User: The target is the bacterial epoxyqueuosine reductase QueH: MKEKLLLHSCCGPCSTACIERLFPDYEITVFYYNPCITDTEEYMKRRESQIRFIEAMNRQHEAPEDRIRFADGDRDTEEYFRRVRGLEQEPEGGARCTVCFRQRLEESARYAKEHGFPLFTTTLTVSPHKDYPLISGIGKDIARETEGVEFLDIDFKKKAGFQRSVALSKEYGLYRQNFCGCEFSRRV

The starting binder is a nanobody, numbered sequentially along its chain: QVQLQESGGGLVQPGGSLRLSCAASGGDFSFMSMSWVRQAPGEGREWVSSIDITGGFTFYADSVKGRFTIARDNVKNTLYLLMDSLKSDDTAVYYCAKTTFIIGDGGYTHWGQGTQVTVSS

A model of the two together, with the target as the first chain:
């Protein structure tokens, strides 16, 4: 019997290795919540990749307990802009990204509580460019403040997670982006 | 406040067709994922079909695949269910619902009033 898990996803490619690793033990609902992707075309391309991967997995694994679900989060781009005001010139990985991680993990925990998920985690830790201790710390803090919801603390970079996500993305023909999705990160 | 209103139900013979409509107001329909859910007398609700915000992803319960088609018109703020080859066990009240889940039953946040479909010879 699989435990229910809400998996925040930043994009389809990032989620592939994460889902593969979680699949044996968890009934996964992918939560697509990325207010930092303010360009609608980019937002929709990443969303499409995520849905296509889920469909492909579900076609290969038809048992009810193996069904991967997809939930849309809100756009919330105005709230993102409000939170990062004054941080636009920060380098990637700096204060702006910390605010961005917090916004996404806060909403993931809120959604998990509202919809009866005892656990949540995030694909953000699969990227070699993202700070796992920071993301883990934020997730744990939020879970401590969110009654009935636990943060599943996984560093998805381990066991060659990023390399595996690249391989799976090629296998499934997924759109791969060359930036984190934040418009302020494209300036370099 | 999001409001949903179904129409197009009625009495039809087995093998017949109906088109249900759901008019949406009070929100931005183009950012609502939508479902049709039905409830037969004395039974729980049964998910029928879902469609994403773009109309590019559609999903169907096994019981209706190949017979029903979900569609949306984001200009007219209207959701549709085209029902062909109707059977007596399709008899139910049909509801449209706003959902956060487009893959999987659940996530319903707002419901219409329902429209009755009766399939009887």
């Amino acid at each position: 019997m699989k435990e229910k898990l809400l998996l925040h996803s930043c994009c389809g490619p990032c989620s592939t290795a994460c889902i593969e690793r979680l699949f044996p033990d968890y009934e996964i609902t992918v939560f697509y919540y990325n207010p930092c992707i303010t360009d609608t075309e980019e937002y929709m391309k990443r969303r499409e990749s995520q849905i296509r991967f889920i469909e492909a997995m579900n076609r290969q694994h038809e048992a009810p307990e193996d069904r991967i679900r997809f939930a849309d989060g809100d756009r919330d781009t105005e709230e993102y802009f409000r939170r990062v005001r004054g941080l636009e010139q920060e380098p990637e990985g700096g204060a702006r990204c910390t605010v961005c991680f917090r916004q996404r993990l806060e909403e993931s925990a809120r959604y998990a509580k509202e919809h009866g998920f005892p656990l949540f985690t995030t694909t953000l830790t699969v990227s070699p460019h993202k700070d796992y201790p920071l993301i883990s710390g934020i997730g744990k803090d939020i879970a401590r403040e969110t009654e009935g919801v636990e943060f599943l603390d996984i560093d998805f970079k381990k066991k060659a997670g990023f390399q595996r996500s690249v391989a799976l993305s090629k296998e499934y023909g997924l759109y791969r982006q060359n930036f984190c999705g934040c418009e302020f990160s494209r300036r370099v | 406040q999001v409001q949903l209103q179904e129409s197009g139900g009625g009495l039809v013979q087995p093998g017949g067709s109906l088109r249900l409509s759901c008019a949406a107001s009070g929100g931005d329909f183009s950012f609502m994922s939508m479902s049709w859910v039905r409830q037969a007398p004395g039974e729980g609700r049964e998910w029928v079909s879902s469609i994403d915000i773009t109309g590019g992803f559609t999903f169907y319960a096994d019981s209706v695949k190949g017979r029903f088609t979900i569609a949306r018109d984001n200009v007219k703020n209207t959701l549709y269910l085209l029902m062909d080859s109707l059977k007596s066990d399709d008899t139910a009240v049909y509801y449209c619902a706003k959902t956060t889940f487009i893959i999987g039953d659940g996530g319903y946040t707002h419901w219409g009033q329902g429209t009755q479909v009766t399939v009887s010879s």

Expert: All structures and binding outcomes here are computed, with no experiment behind them.

User: Is the binder mutant I103→L predicted to bind more tightly or more loosely than the start?

Expert: Far more loosely, by prediction. Binder I103, in CDR3, rests against target I54, R69 and F70, and its backbone hydrogen-bonds to that of F70. Leucine is similarly hydrophobic but yields no reliable pose, suggesting that shape matters here. The start remains the incumbent.

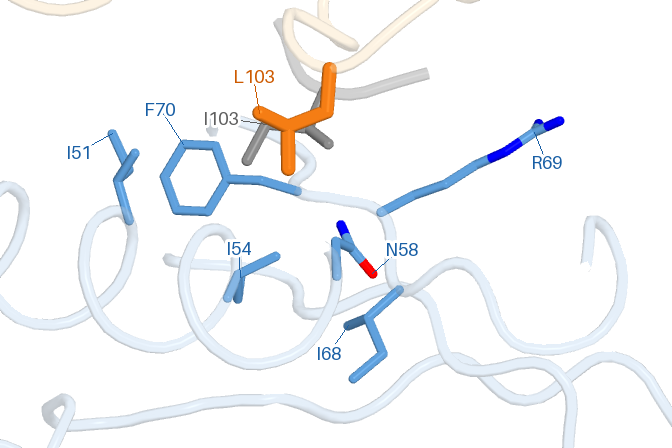
I103→L near target I54, R69 and F70, with the old side chain gray, the new one orange and target residues blue. Dashes in these pictures mark polar contacts in a single prediction; only those that persist from model to model count as bonds in the text.

User: Does S33→N reduce the binder's predicted hold?

Expert: No, the modelled hold becomes much firmer. Serine in CDR1 hydrogen-bonds to target D72, while asparagine also reaches target R47. Its longer side chain both donates and accepts hydrogen bonds, which probably suits this oppositely charged pair. This mutant becomes the incumbent.

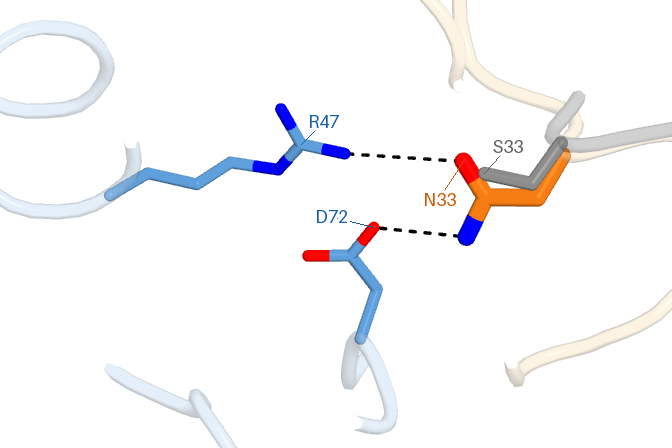
S33→N with target R47 and D72.

User: True or false: I102→Q is predicted to bind less tightly than the incumbent.

Expert: True, predicted binding is far weaker. Binder I102 lies against target I51 and F70, pairing backbones with the latter. The glutamine mutant cannot be placed with confidence, perhaps because a polar amide suits this hydrophobic patch poorly.

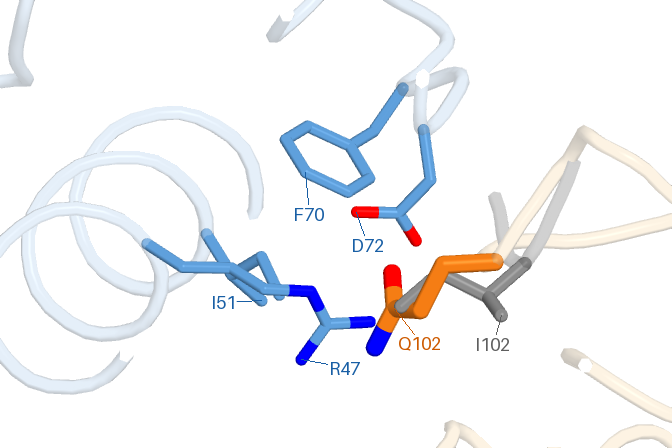
I102→Q beside target I51 and F70.

User: Does T100→Y tighten or loosen predicted binding?

Expert: It loosens it greatly in the prediction. Binder T100 pairs backbones with target D72, and both touches and hydrogen-bonds to target Y111. Tyrosine may be too bulky, though there is no trustworthy pose to show it.

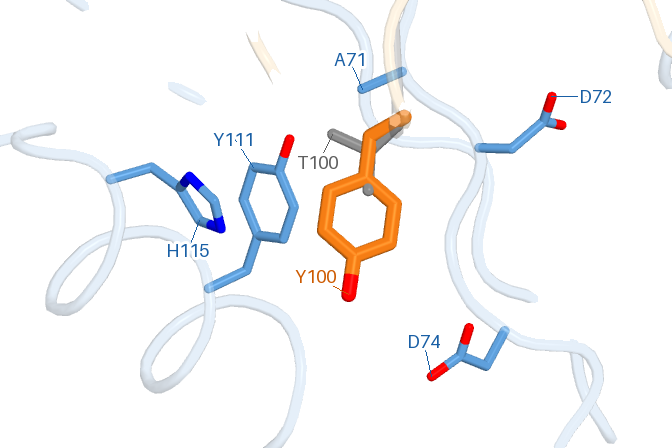
T100→Y near target D72, Y111 and H115.

User: Does D52→F weaken the modelled hold?

Expert: Yes, the computed hold drops sharply. Binder D52, in CDR2, forms a salt bridge with target R47. Phenylalanine has no charge to offer the arginine, which plausibly explains why no convincing complex emerges.

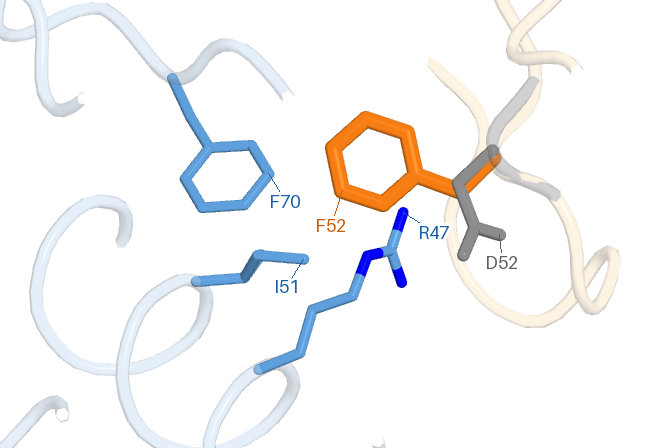
D52→F laid onto the earlier pose, with target R47, I51 and F70.

User: True or false: F57→L lowers predicted affinity.

Expert: True, expected affinity falls. Binder F57 spreads across E48, I51, R52 and E55 on a target helix, whereas leucine reaches only I51. The broad ring seems to cover this surface better.

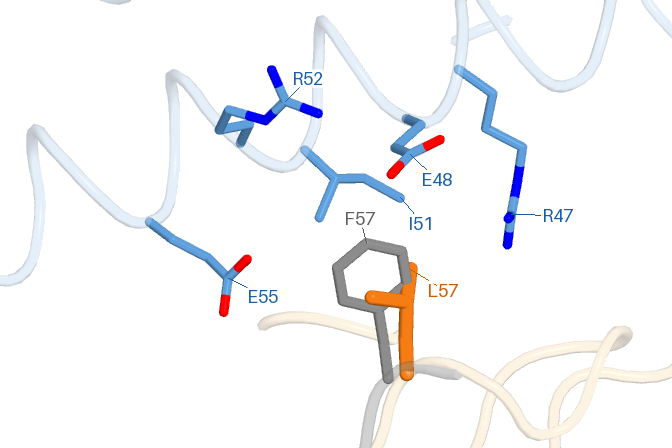
F57→L against target E48, I51, R52 and E55.

User: Is N33→W modelled as tighter or looser than the incumbent?

Expert: Much looser, as modelled. Binder N33 hydrogen-bonds to target R47 and D72, while tryptophan leaves the placement uncertain. A large indole probably fits badly in a polar spot that accommodates serine or asparagine.

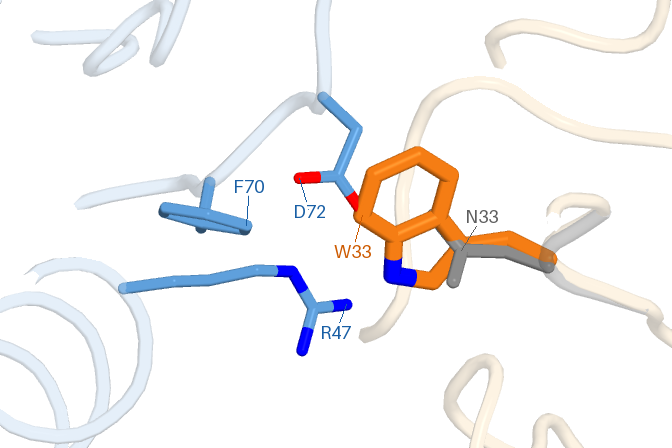
N33→W laid onto the earlier pose, with target R47, F70 and D72.

User: Does D52→Y reduce the expected grip?

Expert: Yes, the predicted loss is large, and no dependable pose results. Tyrosine's hydroxyl is polar but neutral, so it presumably cannot replace the salt bridge to target R47.

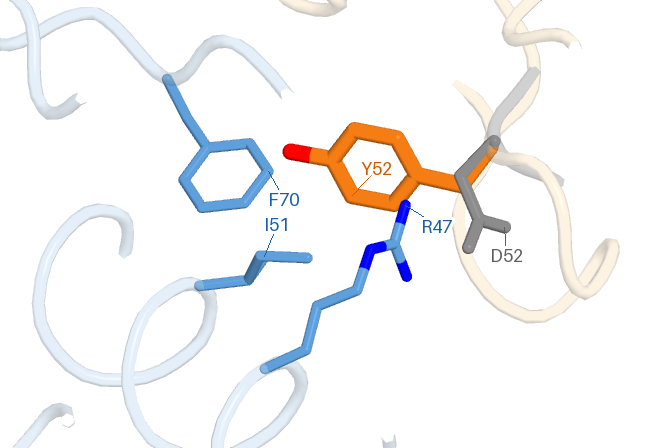
D52→Y laid onto the earlier pose, with target R47, I51 and F70.

User: True or false: G104→A is expected to bind less tightly.

Expert: True, computed binding is much weaker. Binder G104 only grazes target R69, so its contacts do not explain why the mutant lacks a reliable pose. The loop may need a backbone shape that glycine adopts more easily.

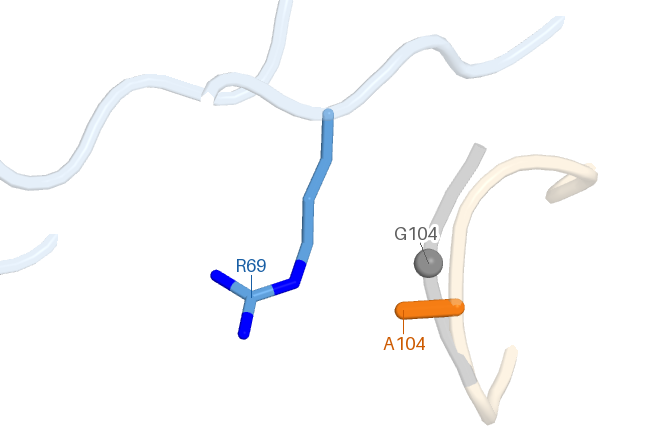
G104→A beside target R69.

User: Relative to the incumbent, is G56→K a tighter or a looser binder in the prediction?

Expert: It is predicted to be tighter. Glycine makes no lasting contact, while lysine forms a salt bridge with target E48. That apparently outweighs the nearby positive charge of target R52 and the lost contacts of binder F31 with target R75 and binder F57 with target E55. The new incumbent carries N33 and K56.

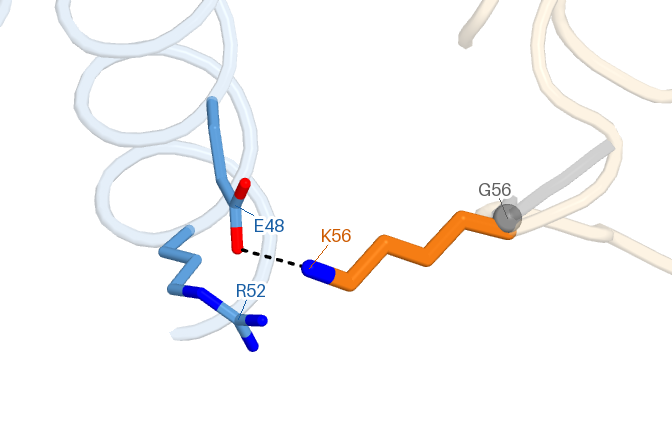
G56→K with target E48 and R52.

User: On this incumbent, does T100→Y reduce the predicted hold?

Expert: Yes, the modelled hold is greatly reduced. Tyrosine keeps the backbone bond to target D72 and leans on target Y111 and H115, but loses the hydrogen bond to Y111. Elsewhere, binder F31 regains target R75 and binder D105 gains a backbone hydrogen bond to target R69, evidently without compensating.

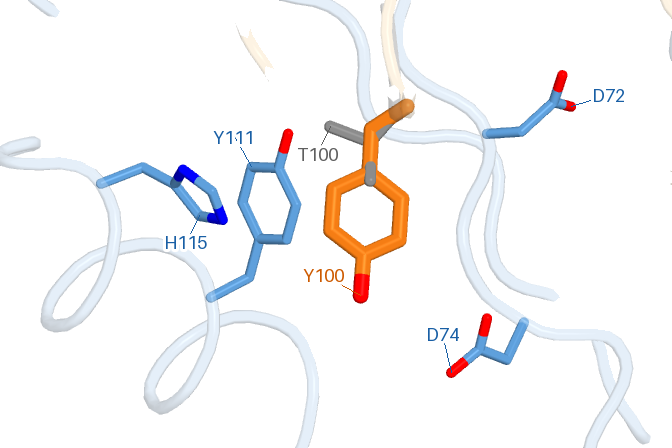
T100→Y among target D72, D74, Y111 and H115.

User: True or false: F101→I weakens predicted binding.

Expert: False, it is computed to bind more tightly. Phenylalanine touches target T29, R69 and A71, and isoleucine keeps R69 and A71. Binder D62 gains a salt bridge with target R67 and binder D105 a backbone hydrogen bond to target R69, while binder I53 eases off target R47. The smaller, β-branched residue may seat the loop better along the target strand. I101 joins the incumbent.

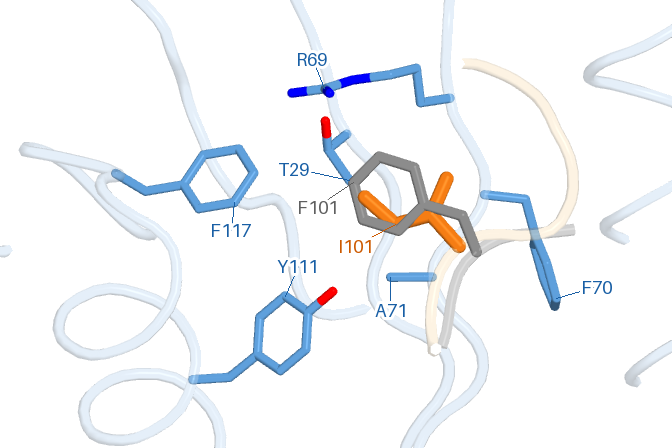
F101→I near target T29, R69 and A71.

User: Is D52→W expected to be tighter or looser?

Expert: Far looser, by prediction. Tryptophan lies against target R47, but that contact seems a poor substitute for aspartate's salt bridge.

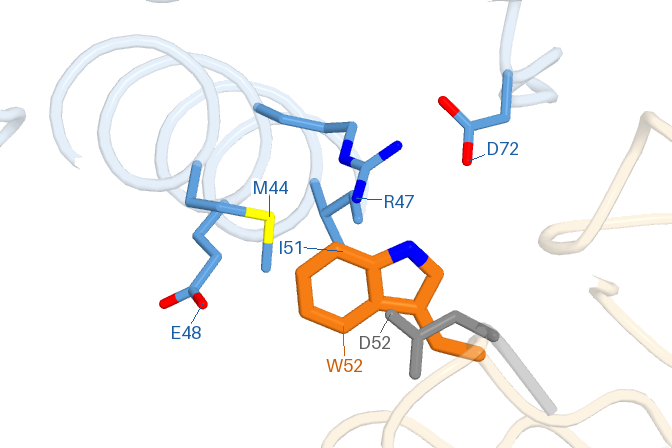
D52→W near target M44, R47, E48 and I51.

User: Does I53→G reduce the computed hold?

Expert: No, the predicted hold is about the same. Binder I53 only brushes target R47 in the incumbent, so little seems lost when glycine makes no stable contact. The incumbent keeps isoleucine.

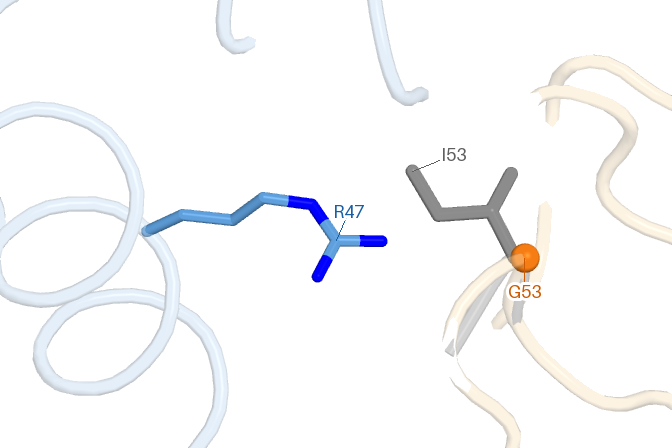
I53→G beside target R47.

User: True or false: T100→L is modelled to bind less tightly.

Expert: True, expected binding is far weaker. Leucine retains the backbone bond to target D72 and touches target Y111, but cannot hydrogen-bond to it. Binder I101 also loses target R69, although binder N33 and I53 pick up target R47 and M44, respectively. Leucine and tyrosine both forfeit the Y111 bond, which points to threonine's small, well-placed hydroxyl.

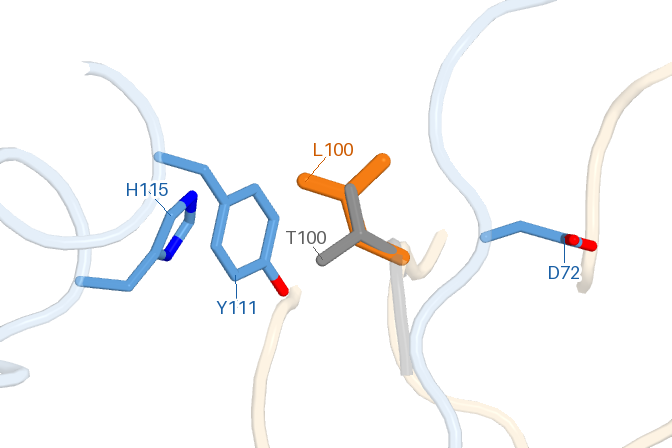
T100→L with target D72, Y111 and H115.

User: Against the present incumbent, is D52→Y predicted to be tighter or looser?

Expert: Much looser, as computed. Tyrosine contacts target M44, R47, E48 and I51 and hydrogen-bonds to E48. Binder I53 gains target M44, while binder I101 loses target R69. Even this broader contact appears unable to make up for the missing salt bridge.

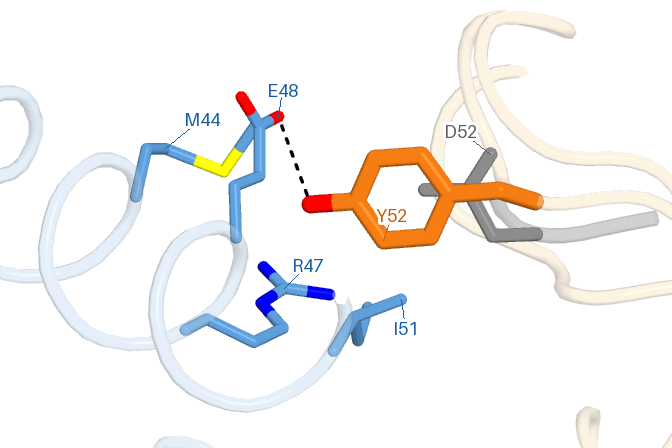
D52→Y among target M44, R47, E48 and I51.

User: Does I103→L reduce this incumbent's predicted hold?

Expert: Yes, the modelled hold is reduced. Leucine still meets target I54, R69 and F70, and binder I53 regains target R47, but the backbone hydrogen bond to target F70 disappears. Isoleucine's β-branching probably favors the extended backbone that this pairing needs. I103 stays.

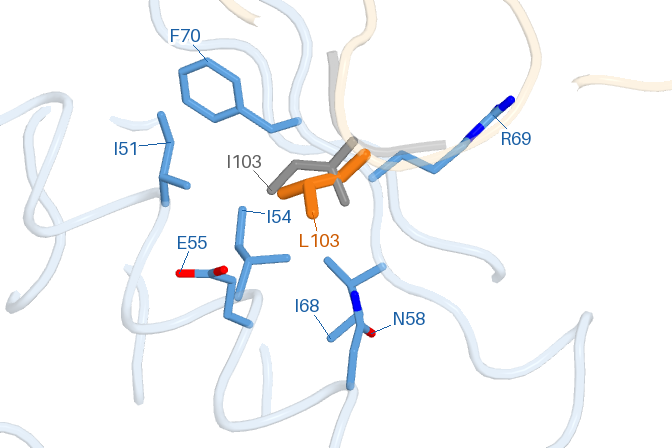
I103→L near target I54, R69 and F70.

User: Which design ranks best overall?

Expert: The one carrying S33→N, G56→K and F101→I, which has a confidently modelled interface and is predicted to bind far better than the start: QVQLQESGGGLVQPGGSLRLSCAASGGDFSFMNMSWVRQAPGEGREWVSSIDITGKFTFYADSVKGRFTIARDNVKNTLYLLMDSLKSDDTAVYYCAKTTIIIGDGGYTHWGQGTQVTVSS

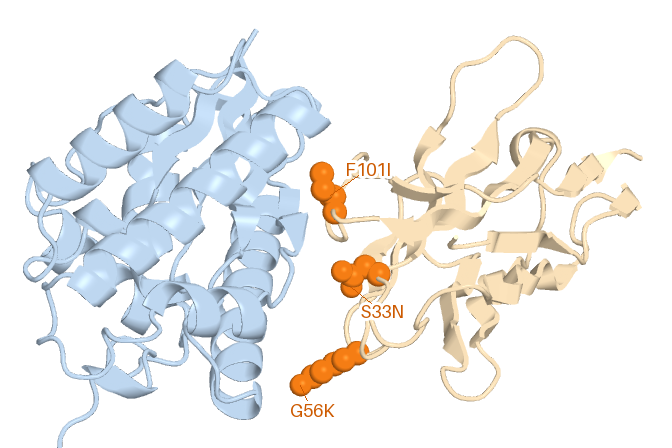
The whole final complex, with the target pale blue, the binder pale orange and side chains that differ from the start as orange spheres.

User: What does this target want from a binder?

Expert: The predictions favor a CDR3 that runs along the target strand from R69 to D72, with binder T100 pairing backbones with target D72, and binder I102 and I103 with target F70. β-branched side chains do best among those tried: threonine at 100, which hydrogen-bonds to target Y111, and isoleucines at 101 to 103, followed by glycine at 104.

Around that core, they favor matched polar partners: binder N33 with target D72, binder D52 with target R47, and binder K56 with target E48. Binder D62 also pairs with target R67, though no mutant tests it. An aromatic ring at binder 57 covers the target helix at E48 and I51, while the side chain at binder 53 appears dispensable.

In the binder, the predictions disfavor aromatics at 33, 52 or 100, glutamine at 102, alanine at 104, and leucine at 57, 100 or 103. Extra bulk does not appear to repay the loss of a well-placed salt bridge or hydrogen bond.